Side-chain replacements in a minibinder against a redoxin domain-containing protein

The target, a redoxin domain-containing protein: MSKFWLSLVLTLSMAQSIAAPLLTGNDIVSGKPISLAQYKNQTVLLVFFSAGCTTCVYNFKLIREFYKANRASHFGVIGVGLDSKPGLFRSYAELVRATTPKDEQFPLLWRLGATHRDGFGELKNDSTVFVISKNGEITLKREGVIKDDDWDEIWTSLQAN

The starting design, a 77-residue minibinder: SLTPKKQELGIELLKLMLQVAGEPLPEIEEIIEELEAGDPEAIERLKEAHREFMRDKVKDEALKKFLRRKYREVMAA

Structure prediction before any mutation:
């Protein structure tokens, strides 16, 4: 009597697509209301950074250059400032707006602003990037310095679906 | 002298200059540390660093006007 009690153990490796948390706030310079929900059917490069962080400045500069070069592909960008005080972040956002053509600009929200709400939780790194799919799901998260190979992954994620 | 507001705004200006440069500038980073420590001589070093930065690193007139305004805010604090 051979008893095959082996249940079918097919653990499907579930690539878990995680729905992006809500994000709403106001542009620090214009006051215009911005939400992640406004980007329906559009991939979004969501960037958390600190204007007071010297290493974060390099990443954010590269993100601005990336957007300038690739914005014809119709993805969105939202920048969210992690600075504990508004002064430097507001000054930085004003500088960017004064020195950047309008069609190369994207919203800059301050995370500690009175009207800001998001569900992205505690961020351990002052430079964190997410890609949000057209379906509103997180498809990529990258912390810290963005290396050359990371840009290829970011680009691929922004172009997916 | 070095009021708390002047200290705060001075640090912000120096950090903004680092962002404009897009690279580490050790001399400016040192002045930030001196301001954080409350060193009264740091303001004189800030004035000199700002003058040199405006001359050597800034060619865009809109950026120059912006940074001059921020500098005046520091000195008036």
């Amino acid at each position: 009597m051979s008893k095959f009690w082996l249940s079918l153990v097919l653990t499907l490796s579930m690539a878990q697509s995680i729905a992006a948390p809500l994000l709403t706030g106001n542009d620090i310079v214009s006051g215009k209301p911005i939400s992640l929900a406004q980007y329906k059917n559009q991939t979004v490069l969501l960037v958390f950074f600190s204007a007071g962080c010297t290493t974060c400045v390099y990443n954010f500069k590269l993100i601005r250059e990336f957007y300038k070069a690739n914005r014809a592909s119709h993805f969105g960008v939202i920048g969210v400032g992690l600075d504990s005080k508004p002064g430097l972040f507001r000054s930085y956002a004003e500088l960017v707006r004064a020195t950047t053509p309008k069609d190369e600009q994207f919203p800059l929200l301050w995370r500690l602003g009175a009207t800001h709400r998001d569900g992205f939780g505690e961020l351990k790194n002052d430079s964190t990037v997410f890609v949000i799919s057209k379906n509103g799901e997180i498809t990529l998260k990258r912390e810290g310095v963005i290396k050359d190979d990371d840009w290829d992954e970011i680009w691929t994620s922004l172009q997916a679906n | 002298s070095l009021t708390p507001k002047k200290q705060e705004l001075g640090i912000e200006l120096l950090k903004l200059m680092l962002q404009v440069a897009g690279e580490p500038l050790p001399e400016i980073e040192e002045i930030i540390e001196e301001l954080e420590a409350g060193d009264p001589e740091a303001i004189e070093r800030l004035k000199e660093a700002h003058r040199e930065f405006m001359r050597d690193k800034v060619k865009d007139e809109a950026l120059k006007k912006f940074l001059r305004r921020k500098y005046r805010e520091v000195m008036a604090a």

The site is mostly helical. One side is formed by target residues Gly87, Leu88, Ser91, Tyr92, Glu94, Leu95, Ala98 and Thr99. The other includes the target's loop residues Ala51 and Gly52 and the helix bearing Thr54, Val57 and Phe60. The binder meets this surface with Glu12, Lys15, Leu16 and Gln19 from helix 1, and with Leu63, Phe66 and Lys70 from helix 4.

All structures and binding effects described here are predictions, and none has been measured. Each design is made from, and compared with, the working design, meaning the best one so far. At first this is the starting design.

1. The first design has isoleucine in place of Leu63, a helix 4 residue that rests against target Leu95. Predicted affinity is essentially unchanged, and the replacement is not kept. Ile63 still touches Leu95 and also reaches target Thr99, so an added contact need not mean a better design.

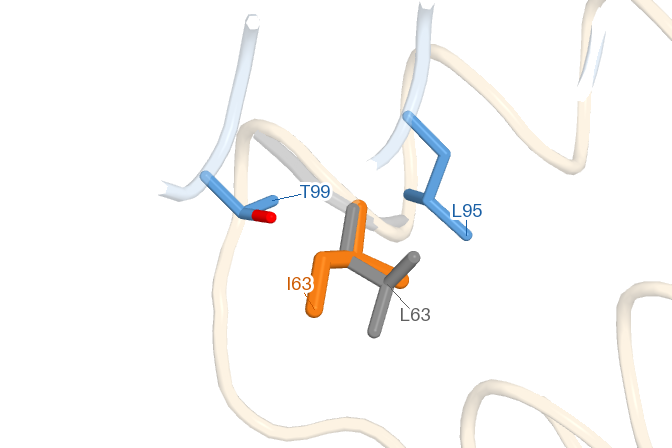
Isoleucine in place of Leu63 beside target Leu95 and Thr99, with the old side chain in gray, the new one in orange and target residues in blue. Each close-up shows one of several predicted models, with close polar atoms joined by dashes; the text follows the consensus of the predictions, so the two can differ.

2. Serine goes in place of Leu16, which lies on helix 1 against target Leu88, Ser91 and Tyr92. Predicted affinity falls sharply, and leucine stays. The binder can no longer be placed reliably on the target. A small polar side chain probably leaves bare the largely nonpolar patch that leucine covers.

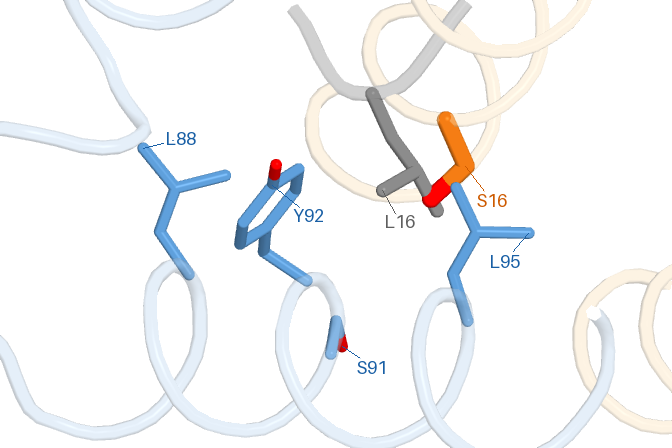
Serine in place of Leu16, with target Leu88, Ser91, Tyr92 and Leu95.

3. Helix 4 receives arginine in place of Phe66 and serine in place of Lys70. The phenylalanine ring lies across target Ser91, Glu94 and Leu95, while the lysine hydrogen-bonds to Ser91. The pair comes out far behind in the prediction and is dropped. No dependable bound structure emerges, and the loss of the ring, the hydrogen bond or both could be responsible.

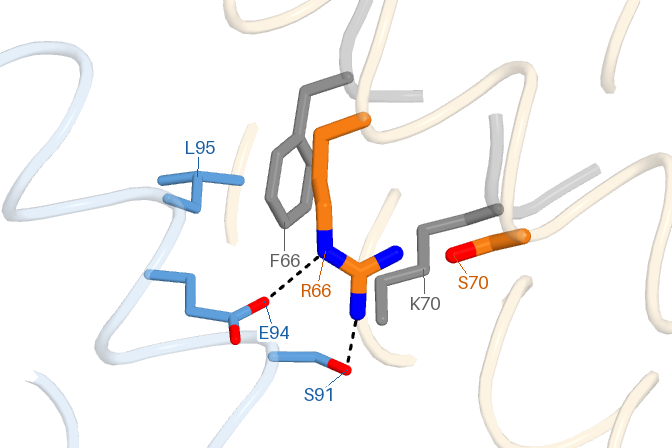
Arginine in place of Phe66 and serine in place of Lys70, with target Ser91, Glu94 and Leu95.

4. This design combines phenylalanine in place of Leu16, which contacts target Leu88, Ser91 and Tyr92, with isoleucine in place of Leu63, which contacts target Leu95. The combination is predicted to diminish binding greatly and is set aside. Its position on the target is uncertain. Since Ile63 alone is neutral, suspicion falls on Phe16, whose ring is hydrophobic but may be too bulky for the space.

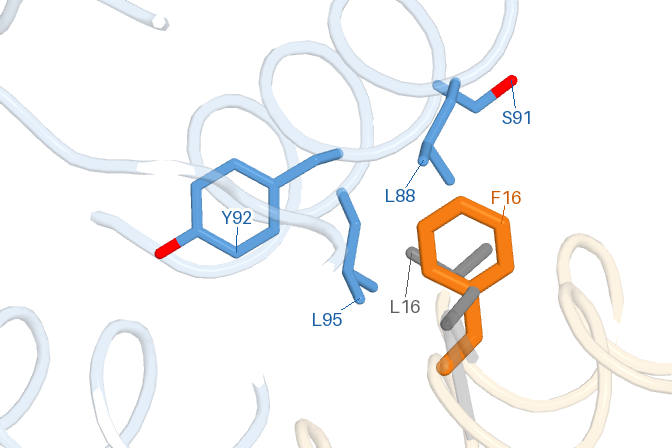
Phenylalanine in place of Leu16, with target Leu88, Ser91, Tyr92 and Leu95.

5. Next come glutamine in place of Leu16 and phenylalanine in place of Val20. The leucine sits on the target's Leu88, Ser91 and Tyr92, and the valine, a turn further along, only grazes target Leu95. Predicted affinity falls steeply, so neither is kept. There is no trustworthy complex to inspect. Burying a polar amide at binder position 16 is plausibly costly, though crowding by Phe20 may also matter.

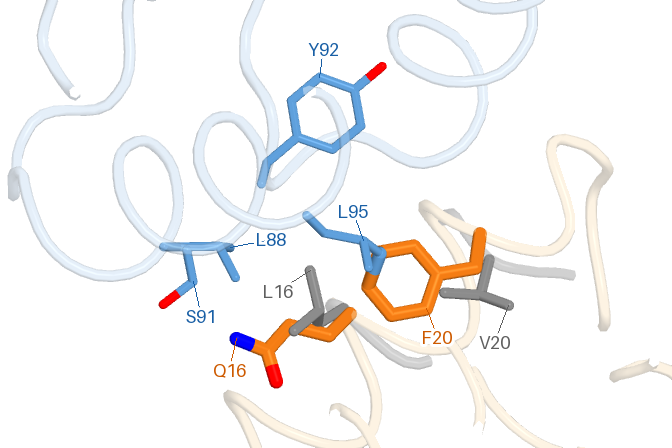
Glutamine in place of Leu16 and phenylalanine in place of Val20, with target Leu88, Ser91, Tyr92 and Leu95.

6. Histidine in place of Glu12 accompanies isoleucine in place of Phe66. The glutamate on helix 1 touches target Gly87 and Leu88, and the ring covers target Ser91, Glu94 and Leu95. The modelled interface deteriorates, and the working design stands. His12 retains only Leu88, while Ile66 trades the ring's contacts for target Ala98. That lost coverage is a likely cause, but the two effects cannot be separated.

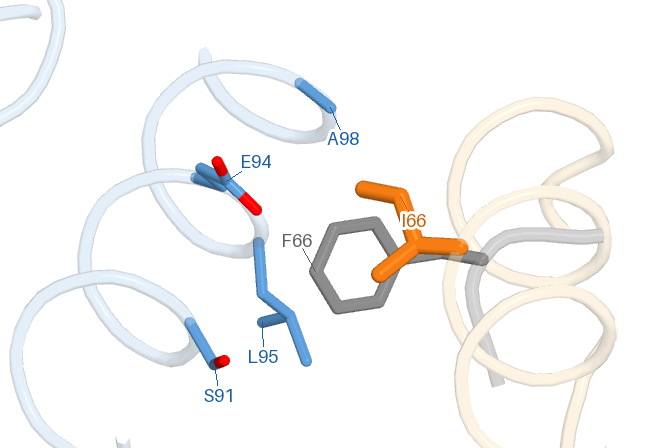
Isoleucine in place of Phe66, with target Ser91, Glu94, Leu95 and Ala98.

7. Glutamate in place of Lys70 reverses the charge of the residue that hydrogen-bonds to target Ser91. The replacement is expected to hurt and is not adopted. Glu70 still bonds to Ser91, but it brings a negative charge close to target Glu94. Repulsion between the carboxylates is the likely cost.

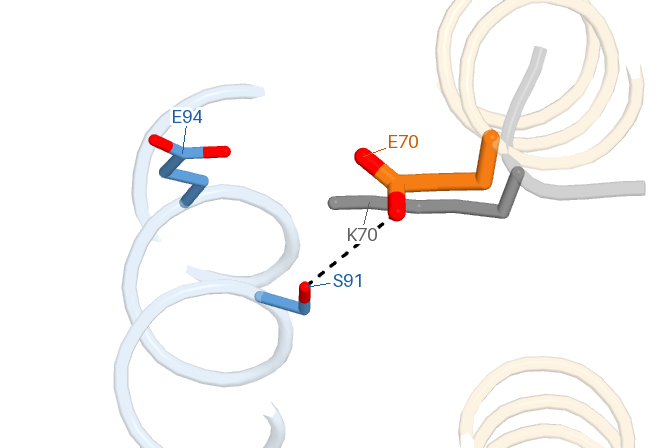
Glutamate in place of Lys70, with target Ser91 and Glu94.

8. With phenylalanine in place of Glu12, an aromatic ring takes the position next to target Gly87 and Leu88. Predicted affinity falls, and glutamate remains. The bound arrangement is too uncertain to supply new contacts. Perhaps a large, rigid ring fits poorly so near the target helix.

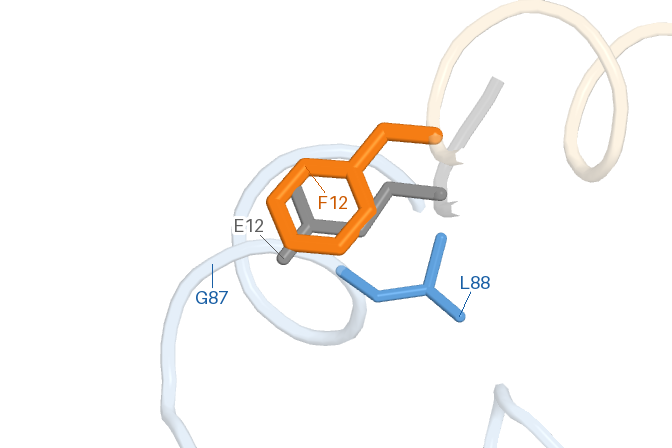
Phenylalanine in place of Glu12, with target Gly87 and Leu88.

9. Glycine in place of Glu12 removes the side chain that meets target Gly87 and Leu88. This design comes out behind in the prediction and is discarded. Gly12 hardly reaches Leu88, and binder Leu63 loses its contact with target Leu95. Reduced packing and glycine's tendency to loosen a helix could both contribute.

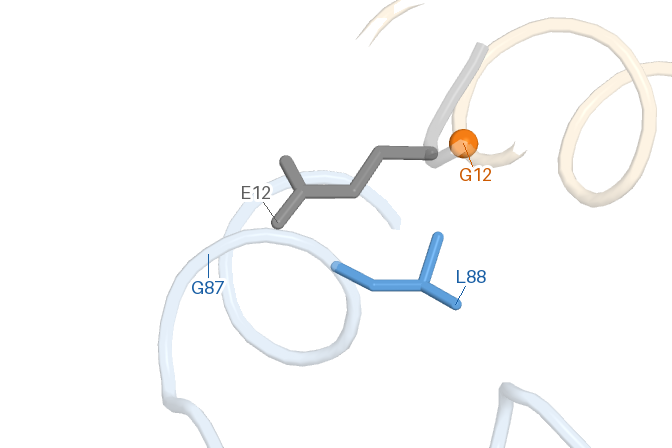
Glycine in place of Glu12, with target Gly87 and Leu88.

10. Helix 4 now carries phenylalanine in place of Ala62, which just brushes target Ala98, and glutamine in place of Lys70, the hydrogen-bond partner of target Ser91. The pair is predicted to diminish binding and is not kept. Phe62 settles against Ala98, and binder Glu8 and Lys15 gain contacts with target Lys85 and Gly52, respectively. Gln70, however, loses the bond to Ser91, which may outweigh those gains, although neither replacement is tested alone.

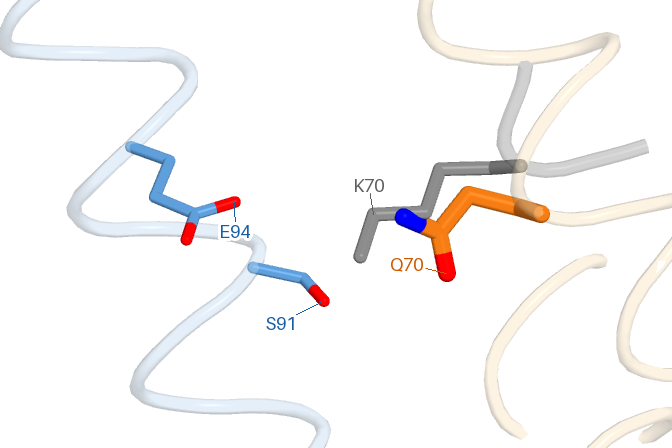
Glutamine in place of Lys70, with target Ser91 and Glu94.

11. Phenylalanine in place of Leu63 is paired with lysine in place of Phe66. Both old residues touch target Leu95, and Phe66 also meets target Ser91 and Glu94. Predicted affinity falls a long way, leaving the working design as it is. The binder finds no well-defined position. A ring at binder position 63 apparently cannot make up for one lost at 66, and it may itself crowd the interface.

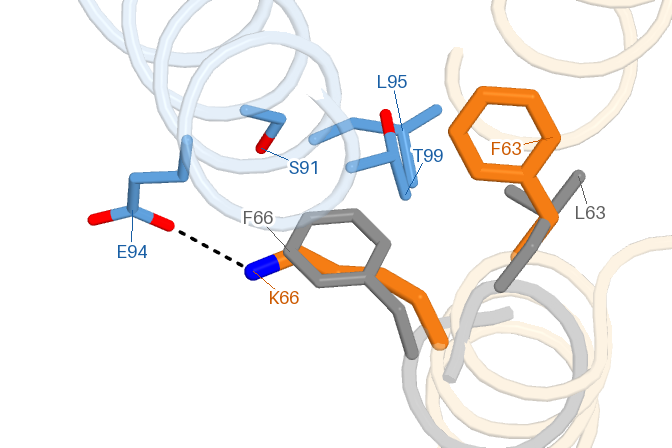
Lysine in place of Phe66 and phenylalanine in place of Leu63, with target Ser91, Glu94, Leu95 and Thr99.

12. This design has histidine in place of Gln19 and phenylalanine in place of Arg69. The glutamine on helix 1 hydrogen-bonds to the backbone of target Ala51 and touches target Val57 and Tyr92, whereas the arginine on helix 4 scarcely meets target Glu94. Predicted affinity rises sharply, and this becomes the working design. His19 preserves the glutamine's interactions and adds packing against target Ala51 and Phe60. Binder Lys15 and Leu18 now reach target Thr54, and binder Leu63 shifts from target Leu95 to Thr99. Histidine, a flat ring that can also hydrogen-bond, seems well suited to this spot. Phe69 makes no consistent target contact but could act through the binder's fold, so the credit belongs to the pair.

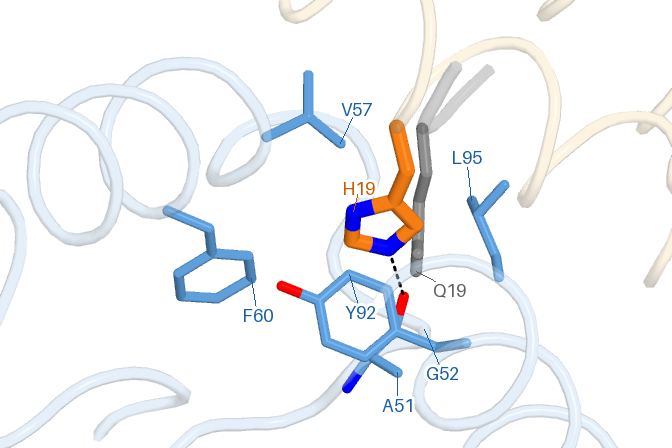
Histidine in place of Gln19, with target Ala51, Gly52, Val57, Phe60, Tyr92 and Leu95.

13. Arginine goes in place of Ala62, which has only a glancing contact with target Ala98. The design comes out about level in the prediction, so alanine stays. Arg62 forms a hydrogen bond to the backbone of Ala98. The cost of ordering a long side chain and stripping away its water may cancel what the bond provides.

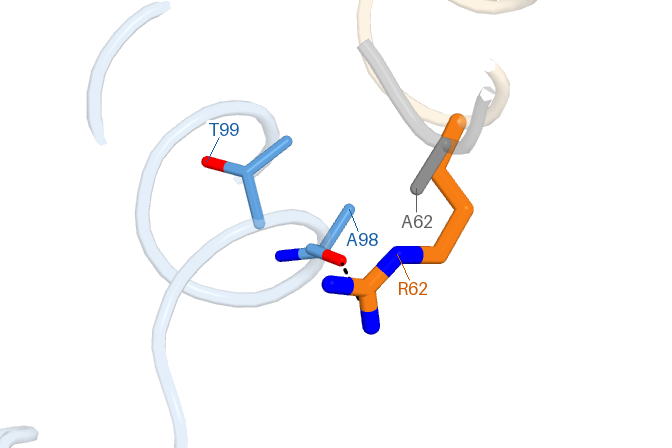
Arginine in place of Ala62, with target Ala98 and Thr99.

14. Alanine in place of Leu63 shortens a side chain that now leans on target Thr99. The replacement is predicted to boost binding and joins His19 and Phe69 in the working design. Ala63 only skims Thr99, while Pro24, in a binder loop, gains a contact with target Val57. The local contacts do not explain the gain, though a smaller residue may let the binder seat itself differently.

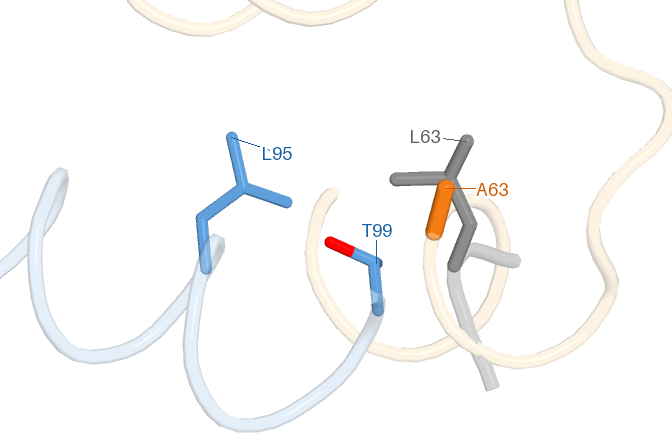
Alanine in place of Leu63, with target Leu95 and Thr99.

15. Tyrosine in place of Leu16 comes with leucine in place of Phe66. Both old residues touch target Ser91, with Leu16 also on target Leu88 and Tyr92, and Phe66 on target Glu94 and Leu95. The pair is expected to hurt severely and is dropped. No convincing complex is obtained. Tyrosine may be too large, as phenylalanine seems to be in design 4, but losing the Phe66 ring could matter too.

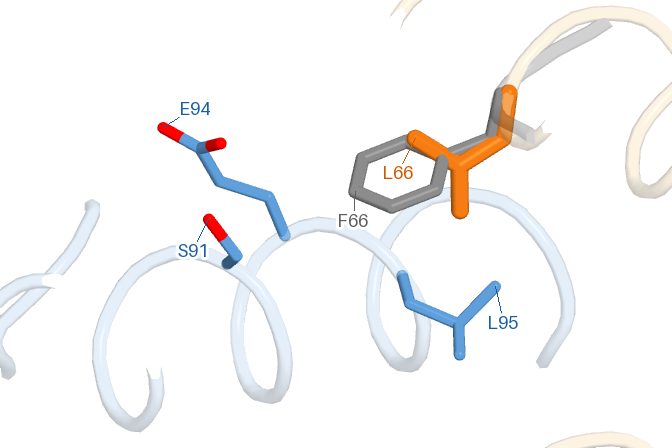
Leucine in place of Phe66, overlaid on the working design's pose, with target Ser91, Glu94 and Leu95.

16. Here leucine in place of Ala63 is combined with isoleucine in place of Phe66. The alanine is only just in reach of target Thr99, and the ring spans target Ser91, Glu94 and Leu95. The modelled interface deteriorates greatly, and neither replacement is retained. Both new side chains rest on Leu95 alone, and binder Pro24 leaves target Val57. Undoing design 14 probably explains part of the loss, and isoleucine's narrower coverage may explain the rest.

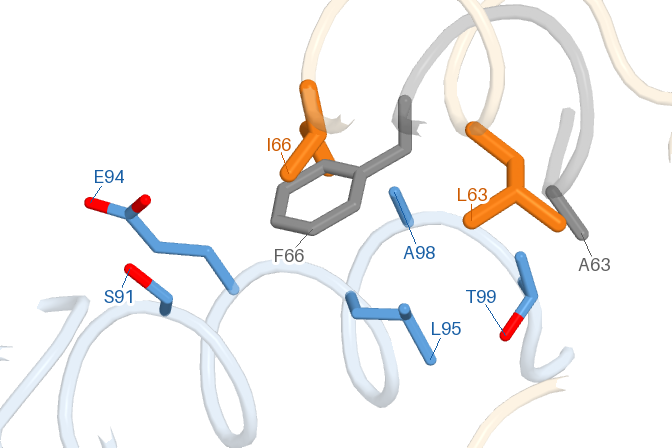
Isoleucine in place of Phe66 and leucine in place of Ala63, with target Ser91, Glu94, Leu95, Ala98 and Thr99.

17. Valine goes in place of Glu12, which in the working design touches target Leu88 and hydrogen-bonds to its backbone. Predicted affinity holds roughly steady, and glutamate is kept. Val12 still lies against Leu88 without the bond, while binder Pro24 and Phe66 lose contact with target Val57 and Ser91, respectively. The contacts do not show why these losses cost so little. Set beside glycine and phenylalanine, valine suggests that moderate size matters more here than charge.

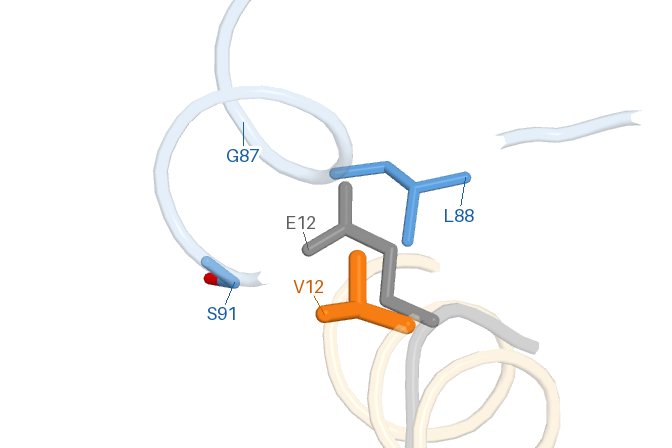
Valine in place of Glu12, with target Gly87, Leu88 and Ser91.

18. Arginine in place of His19 is joined by serine in place of Asp60. The histidine bonds to the target's Ala51 backbone amid its Val57, Phe60 and Tyr92, and the aspartate, in a binder loop, grazes target Thr99. The design comes out far behind in the prediction and is set aside. Its binding mode is unresolved. A long, charged arginine probably suits histidine's largely nonpolar surroundings poorly, though an effect of Ser60 cannot be excluded.

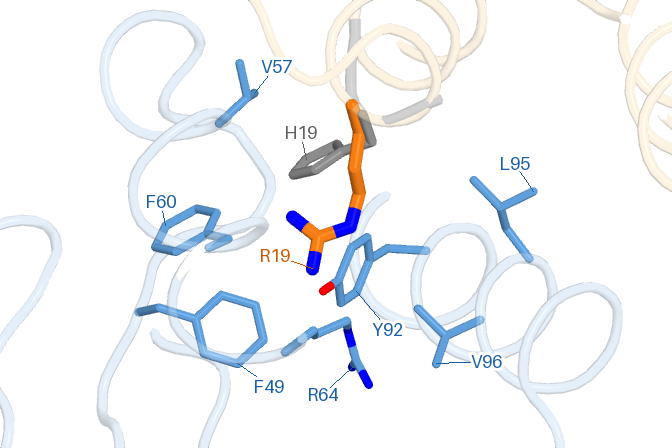
Arginine in place of His19, overlaid on the working design's pose, with target Phe49, Val57, Phe60, Arg64, Tyr92, Leu95 and Val96.

19. This design puts glutamate in place of both Asp60, which lightly touches target Thr99, and Lys70, which hydrogen-bonds to target Ser91. Predicted affinity falls steeply, and both are rejected. The complex cannot be modelled with any certainty. Repulsion between Glu70 and target Glu94 probably contributes, as in design 7, while the share due to the loop replacement is unknown.

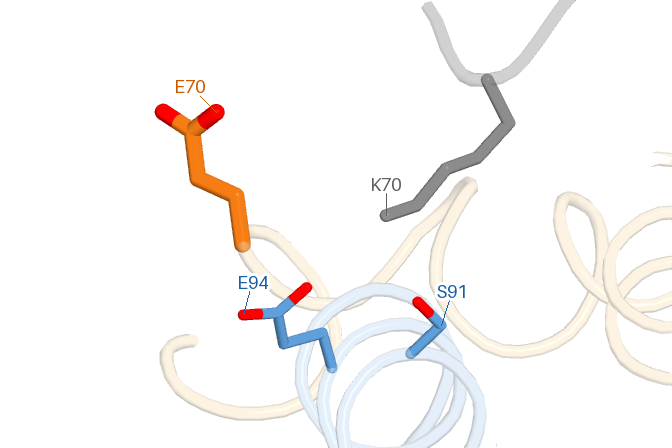
Glutamate in place of Lys70, overlaid on the working design's pose, with target Ser91 and Glu94.

The best design overall is design 14, with histidine in place of Gln19, alanine in place of Leu63 and phenylalanine in place of Arg69. It comes out far ahead of the starting design in the prediction, and its interface is modelled with confidence.

Its sequence: SLTPKKQELGIELLKLMLHVAGEPLPEIEEIIEELEAGDPEAIERLKEAHREFMRDKVKDEAAKKFLRFKYREVMAA

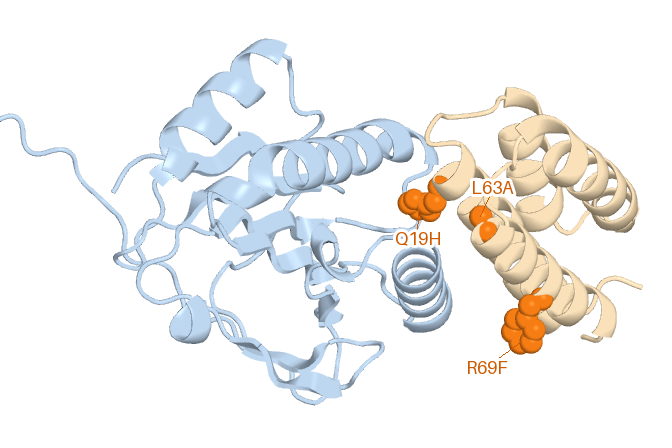
The whole final complex, with the target in pale blue, the binder in pale orange and the replaced side chains His19, Ala63 and Phe69 as orange spheres.

Against this target, the predictions favor an interface built on binder positions 16, 19, 66 and 70. Position 16 appears to need a medium-sized aliphatic side chain against target Leu88, Ser91 and Tyr92, since every design with a polar or aromatic residue there falls far behind those with leucine. At position 19 they favor histidine, tested together with Phe69, which bonds to the target's Ala51 backbone while fitting among its Val57, Phe60 and Tyr92. Position 66 does best with phenylalanine across target Ser91, Glu94 and Leu95, although each alternative comes with a second replacement. Position 70 does best with lysine, which bonds to target Ser91 and carries a charge compatible with target Glu94.

Around this core, the predictions favor a small residue at binder position 63 and a moderately sized one, glutamate or valine, at position 12. In the final model, binder Lys15 hydrogen-bonds to the backbone of target Gly52 and binder Glu29 to target Thr54, while binder Leu18, Val20 and Pro24 rest on target Thr54, Leu95 and Val57, respectively. The choices to avoid, as far as these predictions go, are polar or bulky residues at 16, arginine at 19, loss of the ring at 66, a negative charge at 70, and glycine or phenylalanine at 12.